A nanobody against methyltransferase-like protein 27

The target was methyltransferase-like protein 27 from Antennarius striatus. Its site combined a partly hydrophobic helical surface with neighboring strands and loops rich in charged residues.

Target sequence: MSSVSKIVESAAVYVASLSTSSTPREKTNYYSSSAEIYETVSNVLDYRGPSLAASIISAHFSGDREAAVVLDVACGTGLVAKQLVTQGFKQIVGVDGSNAMLELSRKTGLYKDLKQCLLGEEPLSVHWGLFDVVVIVGGLTIGHVPVNVVRELFDFAKPGGYICMTTRDSCDNAEFKHALENELKQMEEECLWTCVEVTKEREWIKIKPERGYNYMTGIVYLYKKI

Starting nanobody sequence: QVQLQESGGGLVQPGGSLRLSCAASGSIVEDYIIGWYRQDPGKGRELVALIIFEDTAAYAGSVKGRFTISRDNAKNTVYLEMSSLKPEDTAVYYCNAASLSEDEPGRSFWGQGTQVTVSS

Here is the predicted structure of the unmutated complex.
């Protein structure tokens, strides 16, 4: 079954989001033989979200990267993991609601483990302990999950661990982005984490605006659990 | 808002050919990623082919080499040429347009579908 359609931060996630479904569960029937399509769309759209998120994590992570355990949430076809590996991370666990996406991720050989979980519809049920880095690229956006999902992401980070989150900076997502930023600030006021960096990335993914050919802006939020 | 109307489905024998059309109105197809999906009863929709920007096309492995997606901007229409059809290709085929605009990124529009039946 095809799932809800919308442009997201990766070619694989973008294609899955083109479904008519409004929930991650409805995306689970996506066909696993679409790897060539995902790769072609990613290349054509010049999707930079995964590399930019990985670069920001790398700029701030000072520990032993080979020993660090990373949770890649809404991992899709593994675009973030590919970038994190080039930055020296090796112990990566992936979670996605789509079995078809998980099959594509499994074929990469990049993940220590993969788990199917419908983020926002059921609690994350990962039994690997806590993570040095929790990252989500492309999953926190209007129509996908409620904002309070970020508290589940927080729960899976070690004390002193990092939580890296992205959302798109587009007119249709403005209300979600505002609510997300309010929740992140509320958690700071609760002394749960501290903001490390918020970066607006102007070349996130290609779009075709009415006046020609441009990029959509994305936002990367990096937080550190207290 | 783009509106999509599929046509060209029908009954065909194995090994036969069909041409599906996705006629668009209300917006220019060039401003969208246009995809063909198909759906069997009781199953989810699967992506078959898509065309993006000028003429970059991609195909699911199950149809590569047999199906061709193309665009005619003068007619504001996207086509799916299907050849060497198999019974497994039997499905309702849907056209989808996903916005590439900054104002409505990822907003998606569907046609009503057209039935393709491959049987002897």
């Amino acid at each position: 079954m095809s799932s809800v359609s919308k442009i997201v931060e990766s070619a694989a996630v973008y294609v899955a989001s083109l479904s008519t479904s409004s929930t991650p569960r409805e995306k689970t029937n996506y066909y696993s033989s679409s790897a060539e399509i995902y790769e072609t769309v990613s290349n054509v759209l010049d999707y930079r979200g995964p590399s930019l998120a990985a670069s920001i994590i790398s700029a701030h992570f000072s520990g032993d990267r080979e020993a660090a355990v990373v949770l890649d949430v809404a991992c899709g076809t593994g675009l973030v993991a590919k970038q994190l590996v080039t930055q020296g991370f090796k112990q990566i666990v992936g979670v996605d609601g789509s079995n078809a996406m998980l099959e594509l991720s499994r074929k990469t050989g990049l993940y220590k483990d993969l788990k199917q979980c419908l983020l926002g519809e059921e609690p994350l049920s990962v039994h690997w302990g806590l993570f040095d880095v929790v990252v989500i690229v492309g999953g926190l956006t209007i129509g996908h999950v409620p904002v309070n999902v970020v508290r589940e992401l927080f729960d899976f980070a070690k004390p002193g661990g990092y939580i890296c989150m992205t959302t798109r900076d587009s007119c249709d997502n403005a209300e979600f982005k505002h609510a997300l930023e309010n929740e992140l600030k509320q958690m700071e006021e609760e002394c749960l984490w501290t903001c490390v960096e918020v970066t607006k990335e102007r070349e996130w993914i290609k779009i075709k605006p009415e006046r020609g050919y441009n990029y959509m802006t994305g936002i990367v939020y990096l937080y550190k659990k207290i | 808002q783009v509106q999509l109307q599929e046509s060209g489905g029908g009954l065909v024998q194995p090994g036969g050919s069909l041409r599906l059309s996705c006629a668009a109105s209300g917006s220019i197809v060039e401003d969208y990623i246009i995809g063909w999906y198909r759906q069997d009863p009781g199953k989810g929709r699967e992506l078959v082919a898509l065309i993006i920007f000028e003429d970059t096309a991609a195909y699911a492995g199950s149809v590569k080499g047999r199906f061709t997606i193309s665009r005619d901007n003068a007619k504001n229409t996207v086509y799916l040429e299907m050849s060497s059809l198999k019974p497994e290709d039997t499905a309702v085929y849907y056209c989808n347009a996903a916005s590439l605009s900054e104002d409505e990124p990822g907003r998606s529009f569907w046609g009503q579908g057209t039935q393709v039946t491959v049987s002897s």

Residues are numbered sequentially along each chain, without an antibody numbering scheme. All structures were computed, and every effect on binding is a prediction rather than a measurement.

At the start, the binder's CDR2 and nearby framework covered target I37, T40, V41, V44 and L45, while its CDR3 met target I7, D172, I207, K208 and M216. Each mutant carried one edit to the binder and was compared with the baseline, the best design up to that point.

The edit D31->Q, in CDR1, was predicted to strengthen binding. Aspartate had only grazed target K208, whereas glutamine rested against target P209 and E210 in a shifted pose. Removing a negative charge probably eased the approach to E210, and the longer side chain may have helped. This mutant became the baseline.

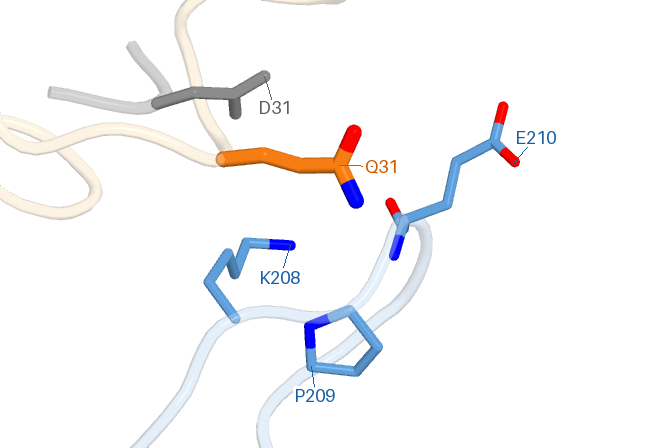
D31->Q beside target K208, P209 and E210, with the old side chain gray, the new one orange and target residues blue. In every panel, a dashed line is a polar contact in that particular model; the text goes by what most predictions agree on, which may be fewer bonds.

At the same position, Q31->K was predicted to weaken binding. Lysine gave up the packing against target P209 and E210, making only glancing contact with K208 and E210. A charge complementary to E210 apparently could not replace the fit of a neutral amide, perhaps because K208 was also close. Q31 stayed.

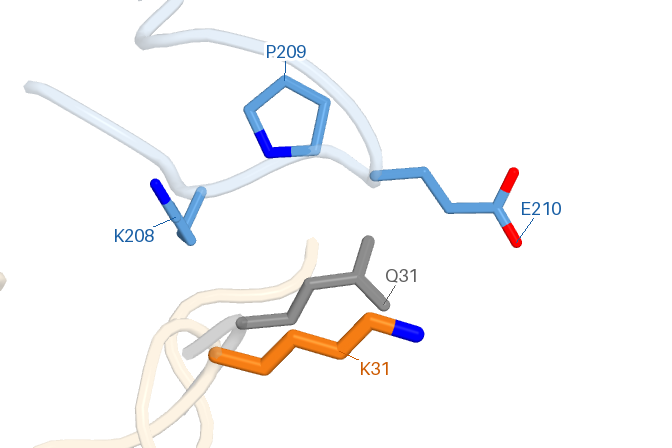
Q31->K beside target K208, P209 and E210.

In CDR3, S108->Q was expected to leave affinity about the same. Serine had no stable partner, and glutamine merely brushed target S10 and Y14. Binder Q31 gained a hydrogen bond to the target K208 backbone and binder P105 reached target S3, but these additions brought no clear advantage. The edit was not kept.

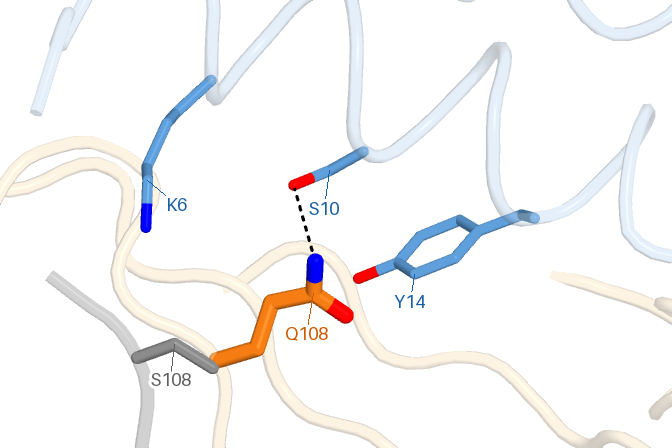
S108->Q with target K6, S10 and Y14.

The CDR3 edit L100->E was predicted to impair binding. Leucine had lain against target K208, with a hydrogen bond joining their backbones. In a shifted pose, glutamate instead touched target S2, S3 and I207 and hydrogen-bonded to S3, while binder Q31 lost its hold on target P209 and E210. The new polar contacts seemed a poor exchange for the grip on that loop, and L100 was retained.

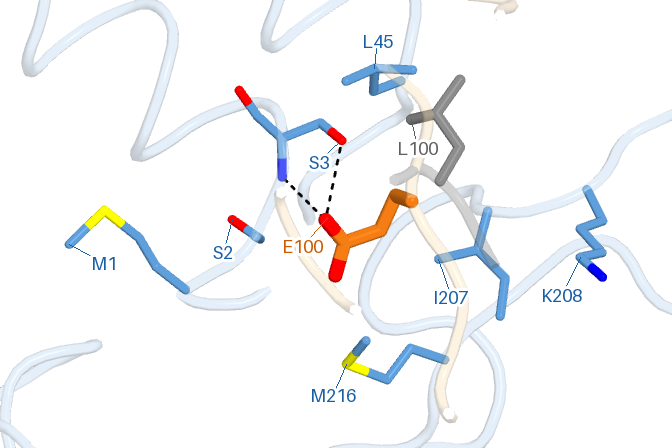
L100->E with target S2, S3, I207 and K208.

With F53->L, in CDR2, binding was predicted to improve. Phenylalanine had contacted target V44, L45, K206, K208 and Y213, of which leucine kept just V44 and Y213. Elsewhere, however, binder Q31 gained a hydrogen bond to the target K208 backbone, and binder L100 reached target L45. The smaller side chain may have let its neighbors settle more closely. The edit was carried forward.

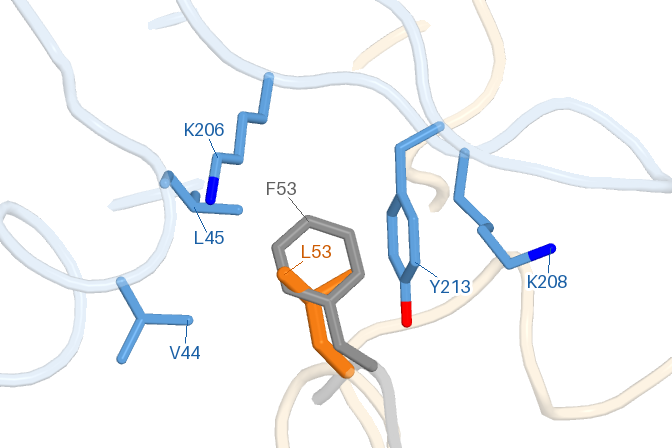
F53->L among target V44, L45, K206, K208 and Y213.

Shortening that side chain by L53->V was expected to reduce affinity greatly. Valine kept target Y213 but traded V44 for K208, and the pose moved. Binder Q31 lost its hydrogen bond and its contact with target P209, and binder L50 left target V41. Valine was probably too short to bridge V44 and Y213, so leucine remained.

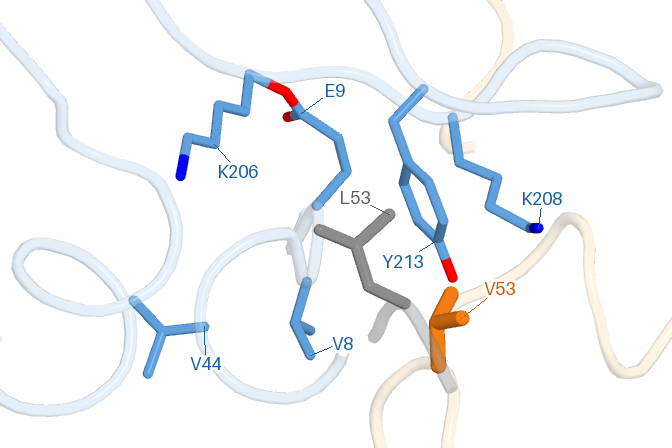
L53->V with target V44, K206, K208 and Y213.

P105->R, in CDR3, was predicted to be very harmful. Proline had sat against target D172 and M216, while arginine found no lasting partner, even in the acidic D172. The binder shifted, and its Q31 lost contacts with target K208, P209 and E210. A long, charged side chain apparently suited this spot poorly, and the edit was dropped.

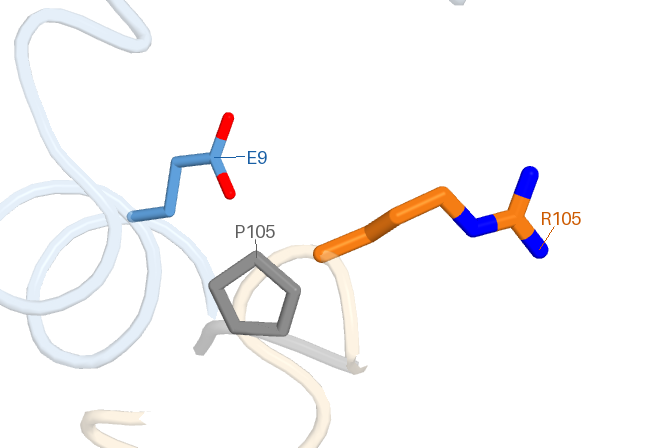
P105->R with target E9, the old binder laid onto the new pose.

The CDR2 mutant L53->T was predicted to weaken binding severely. Leucine had bridged target V44 and Y213, but the threonine mutant could not be placed reliably, leaving no contacts to interpret. A short, polar side chain was plausibly a poor match for those hydrophobic partners. The baseline stood.

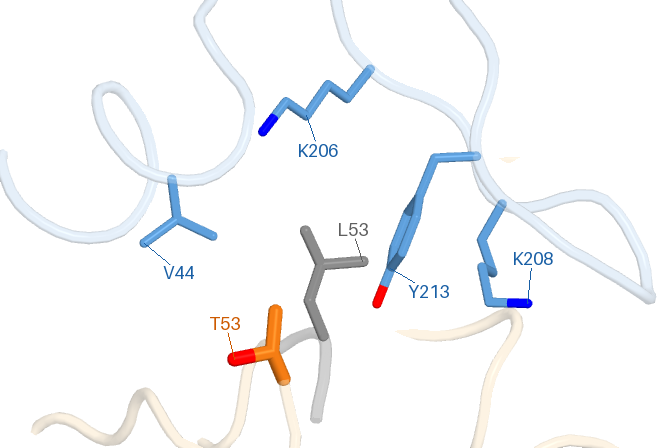
L53->T laid onto the earlier design's pose, with target V44, K206, K208 and Y213.

Back in CDR3, P105->Y was expected to enhance affinity. Where proline had met target D172 and M216, tyrosine lay against I7, I205, K206, I207 and M216 and hydrogen-bonded to the K206 backbone. The pose shifted, separating binder L50 from target V41 and binder I52 from target L45. A broad ring on largely hydrophobic surface, together with the new hydrogen bond, probably outweighed those losses. Y105 joined Q31 and L53 in the baseline.

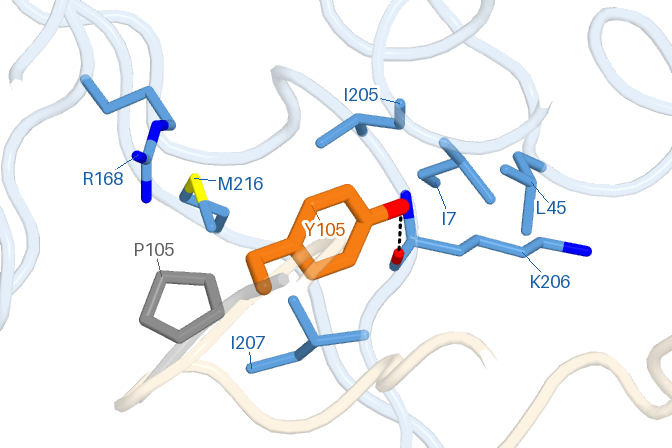
P105->Y among target I7, I205, K206, I207 and M216.

L100->F, also in CDR3, was predicted to impair binding sharply. Phenylalanine preserved the packing and backbone hydrogen bond with target K208 but lost leucine's contact with target L45. In CDR1, I28 parted from target E210 and Q31 from target K208. Hydrophobicity alone seemed insufficient here, and the bulkier ring may have disturbed the seating of CDR1. Leucine was kept.

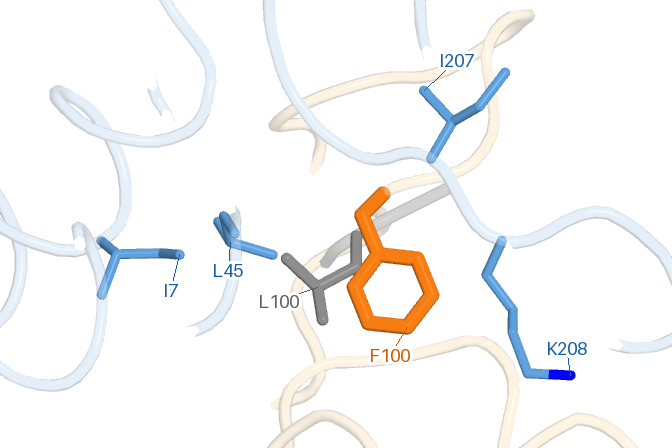
L100->F with target I7, L45, I207 and K208.

The CDR3 edit E104->L was predicted to be harmless, though no help. Neither side chain held a steady contact with the target, which probably explained why exchanging an acid for a hydrocarbon mattered so little. The baseline was unchanged.

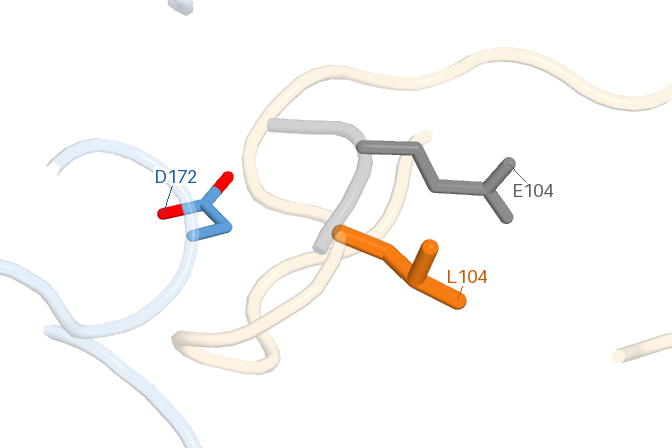
E104->L with target D172.

For I33->R, in CDR1, a large reduction in affinity was expected. Isoleucine had rested on target I7, whereas arginine only skimmed target V13. In the altered pose, binder L50 gained target I37, but binder I28 lost target E210 and binder Q31 lost target K208. The likely difficulty was fitting a long, charged group against a nonpolar surface. I33 stayed.

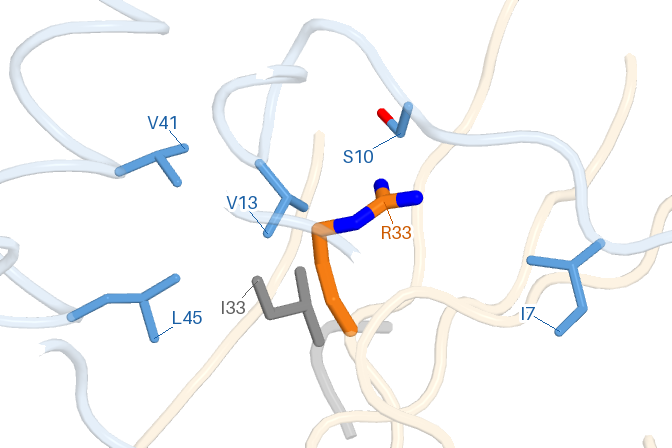
I33->R with target I7, S10, V13, V41 and L45.

Reversing a CDR3 charge by D103->K was predicted to neither strengthen nor weaken binding appreciably. Both residues made only marginal contact with target D172, apparently too little for an opposite charge to pay off. The edit was not adopted.

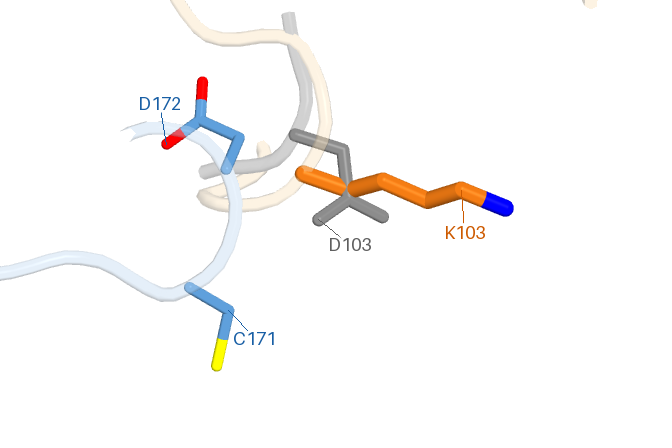
D103->K near target C171 and D172.

The CDR1 mutant I33->L was expected to have much the same affinity as the baseline. Leucine kept the contact with target I7 and added V41. Binder Y37, K43 and L50 gained contacts with target S10, S21 and V41, respectively, while binder I52 lost target V41 and binder L53 lost target L45 and K206. The gains and losses appeared to cancel, and isoleucine was retained.

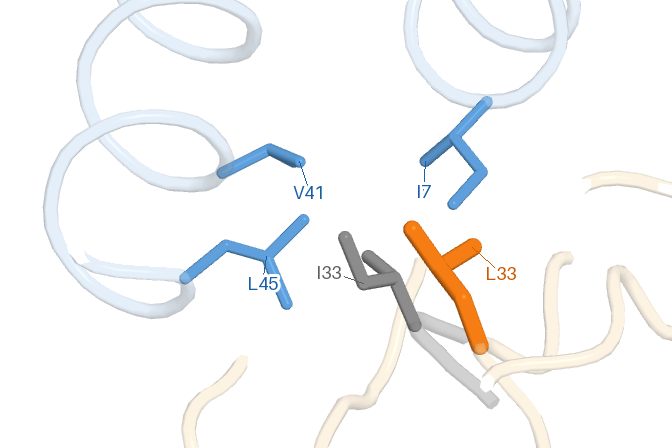
I33->L with target I7, V41 and L45.

Y105->K, in CDR3, was predicted to impair binding greatly. Tyrosine had covered target I7, I205 through I207 and M216, but with lysine no dependable pose emerged. Removing the ring and bringing a charge to this largely hydrophobic patch was a plausible cause, consistent with the arginine mutant. Y105 remained.

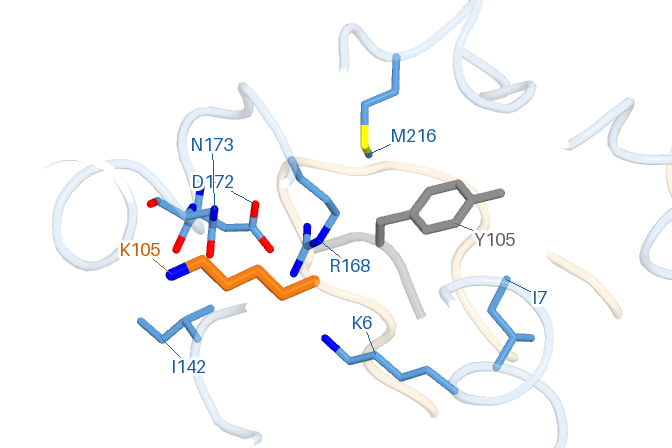
Y105->K laid onto the earlier design's pose, with target K6, I7, R168, D172 and M216.

In CDR2, L53->I was predicted to leave binding essentially unchanged. In this baseline, leucine touched target V44, L45, K206, K208 and Y213. Isoleucine kept only V44 and Y213, and binder Q31 no longer packed against target K208. Since isoleucine branches near the backbone as valine and threonine do, its tolerance suggested that they had lacked hydrophobic reach, although they were tested before Y105 was present. The edit was not carried forward.

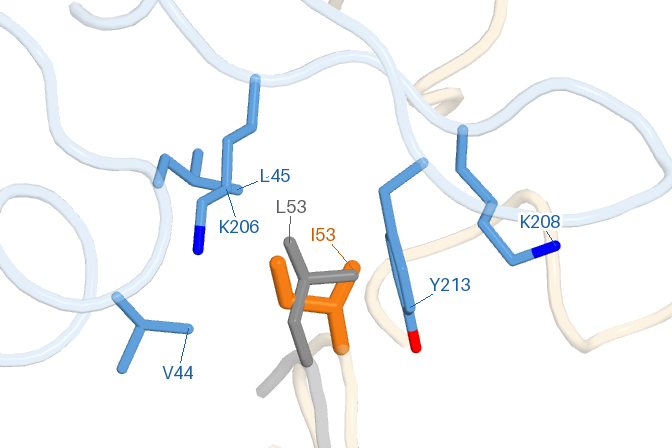
L53->I among target V44, L45, K206, K208 and Y213.

The best design combined D31->Q, F53->L and P105->Y. It was predicted to bind far more strongly than the starting nanobody, and its interface was modeled with confidence.

Final sequence: QVQLQESGGGLVQPGGSLRLSCAASGSIVEQYIIGWYRQDPGKGRELVALIILEDTAAYAGSVKGRFTISRDNAKNTVYLEMSSLKPEDTAVYYCNAASLSEDEYGRSFWGQGTQVTVSS

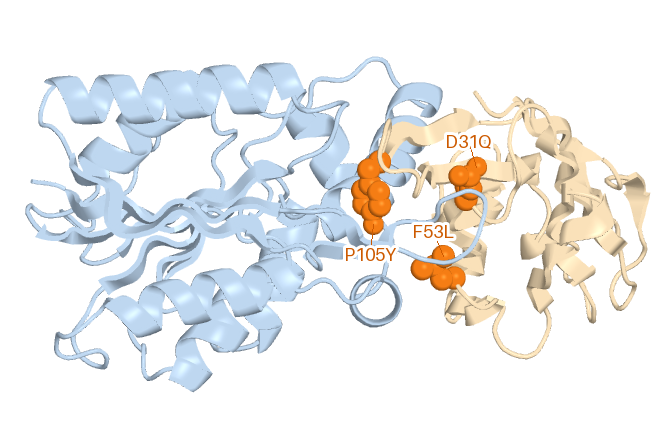
The final complex, with the target pale blue, the binder pale orange and the side chains changed by D31->Q, F53->L and P105->Y as orange spheres.

The predictions favored a binder that held the target's I205 to E210 stretch while covering the adjacent helical surface with nonpolar side chains. On that stretch, they favored tyrosine at binder position 105, leucine at 100 and neutral glutamine at 31, each combining packing with a hydrogen bond to the target backbone. Leucine or isoleucine suited position 53, between target V44 and Y213, and position 33, against target I7. Binder L47, I52, T56 and A58 covered the helical surface from target I37 to V44, but were never varied.

The predictions disfavored the charged residues tried at binder positions 31, 33, 100 and 105, short side chains at 53, and phenylalanine at 53 or 100. Edits at the loosely engaged positions 103, 104 and 108 made little difference. Despite the many charges around this site, the predictions rewarded side chains of fitting size and shape over added charge.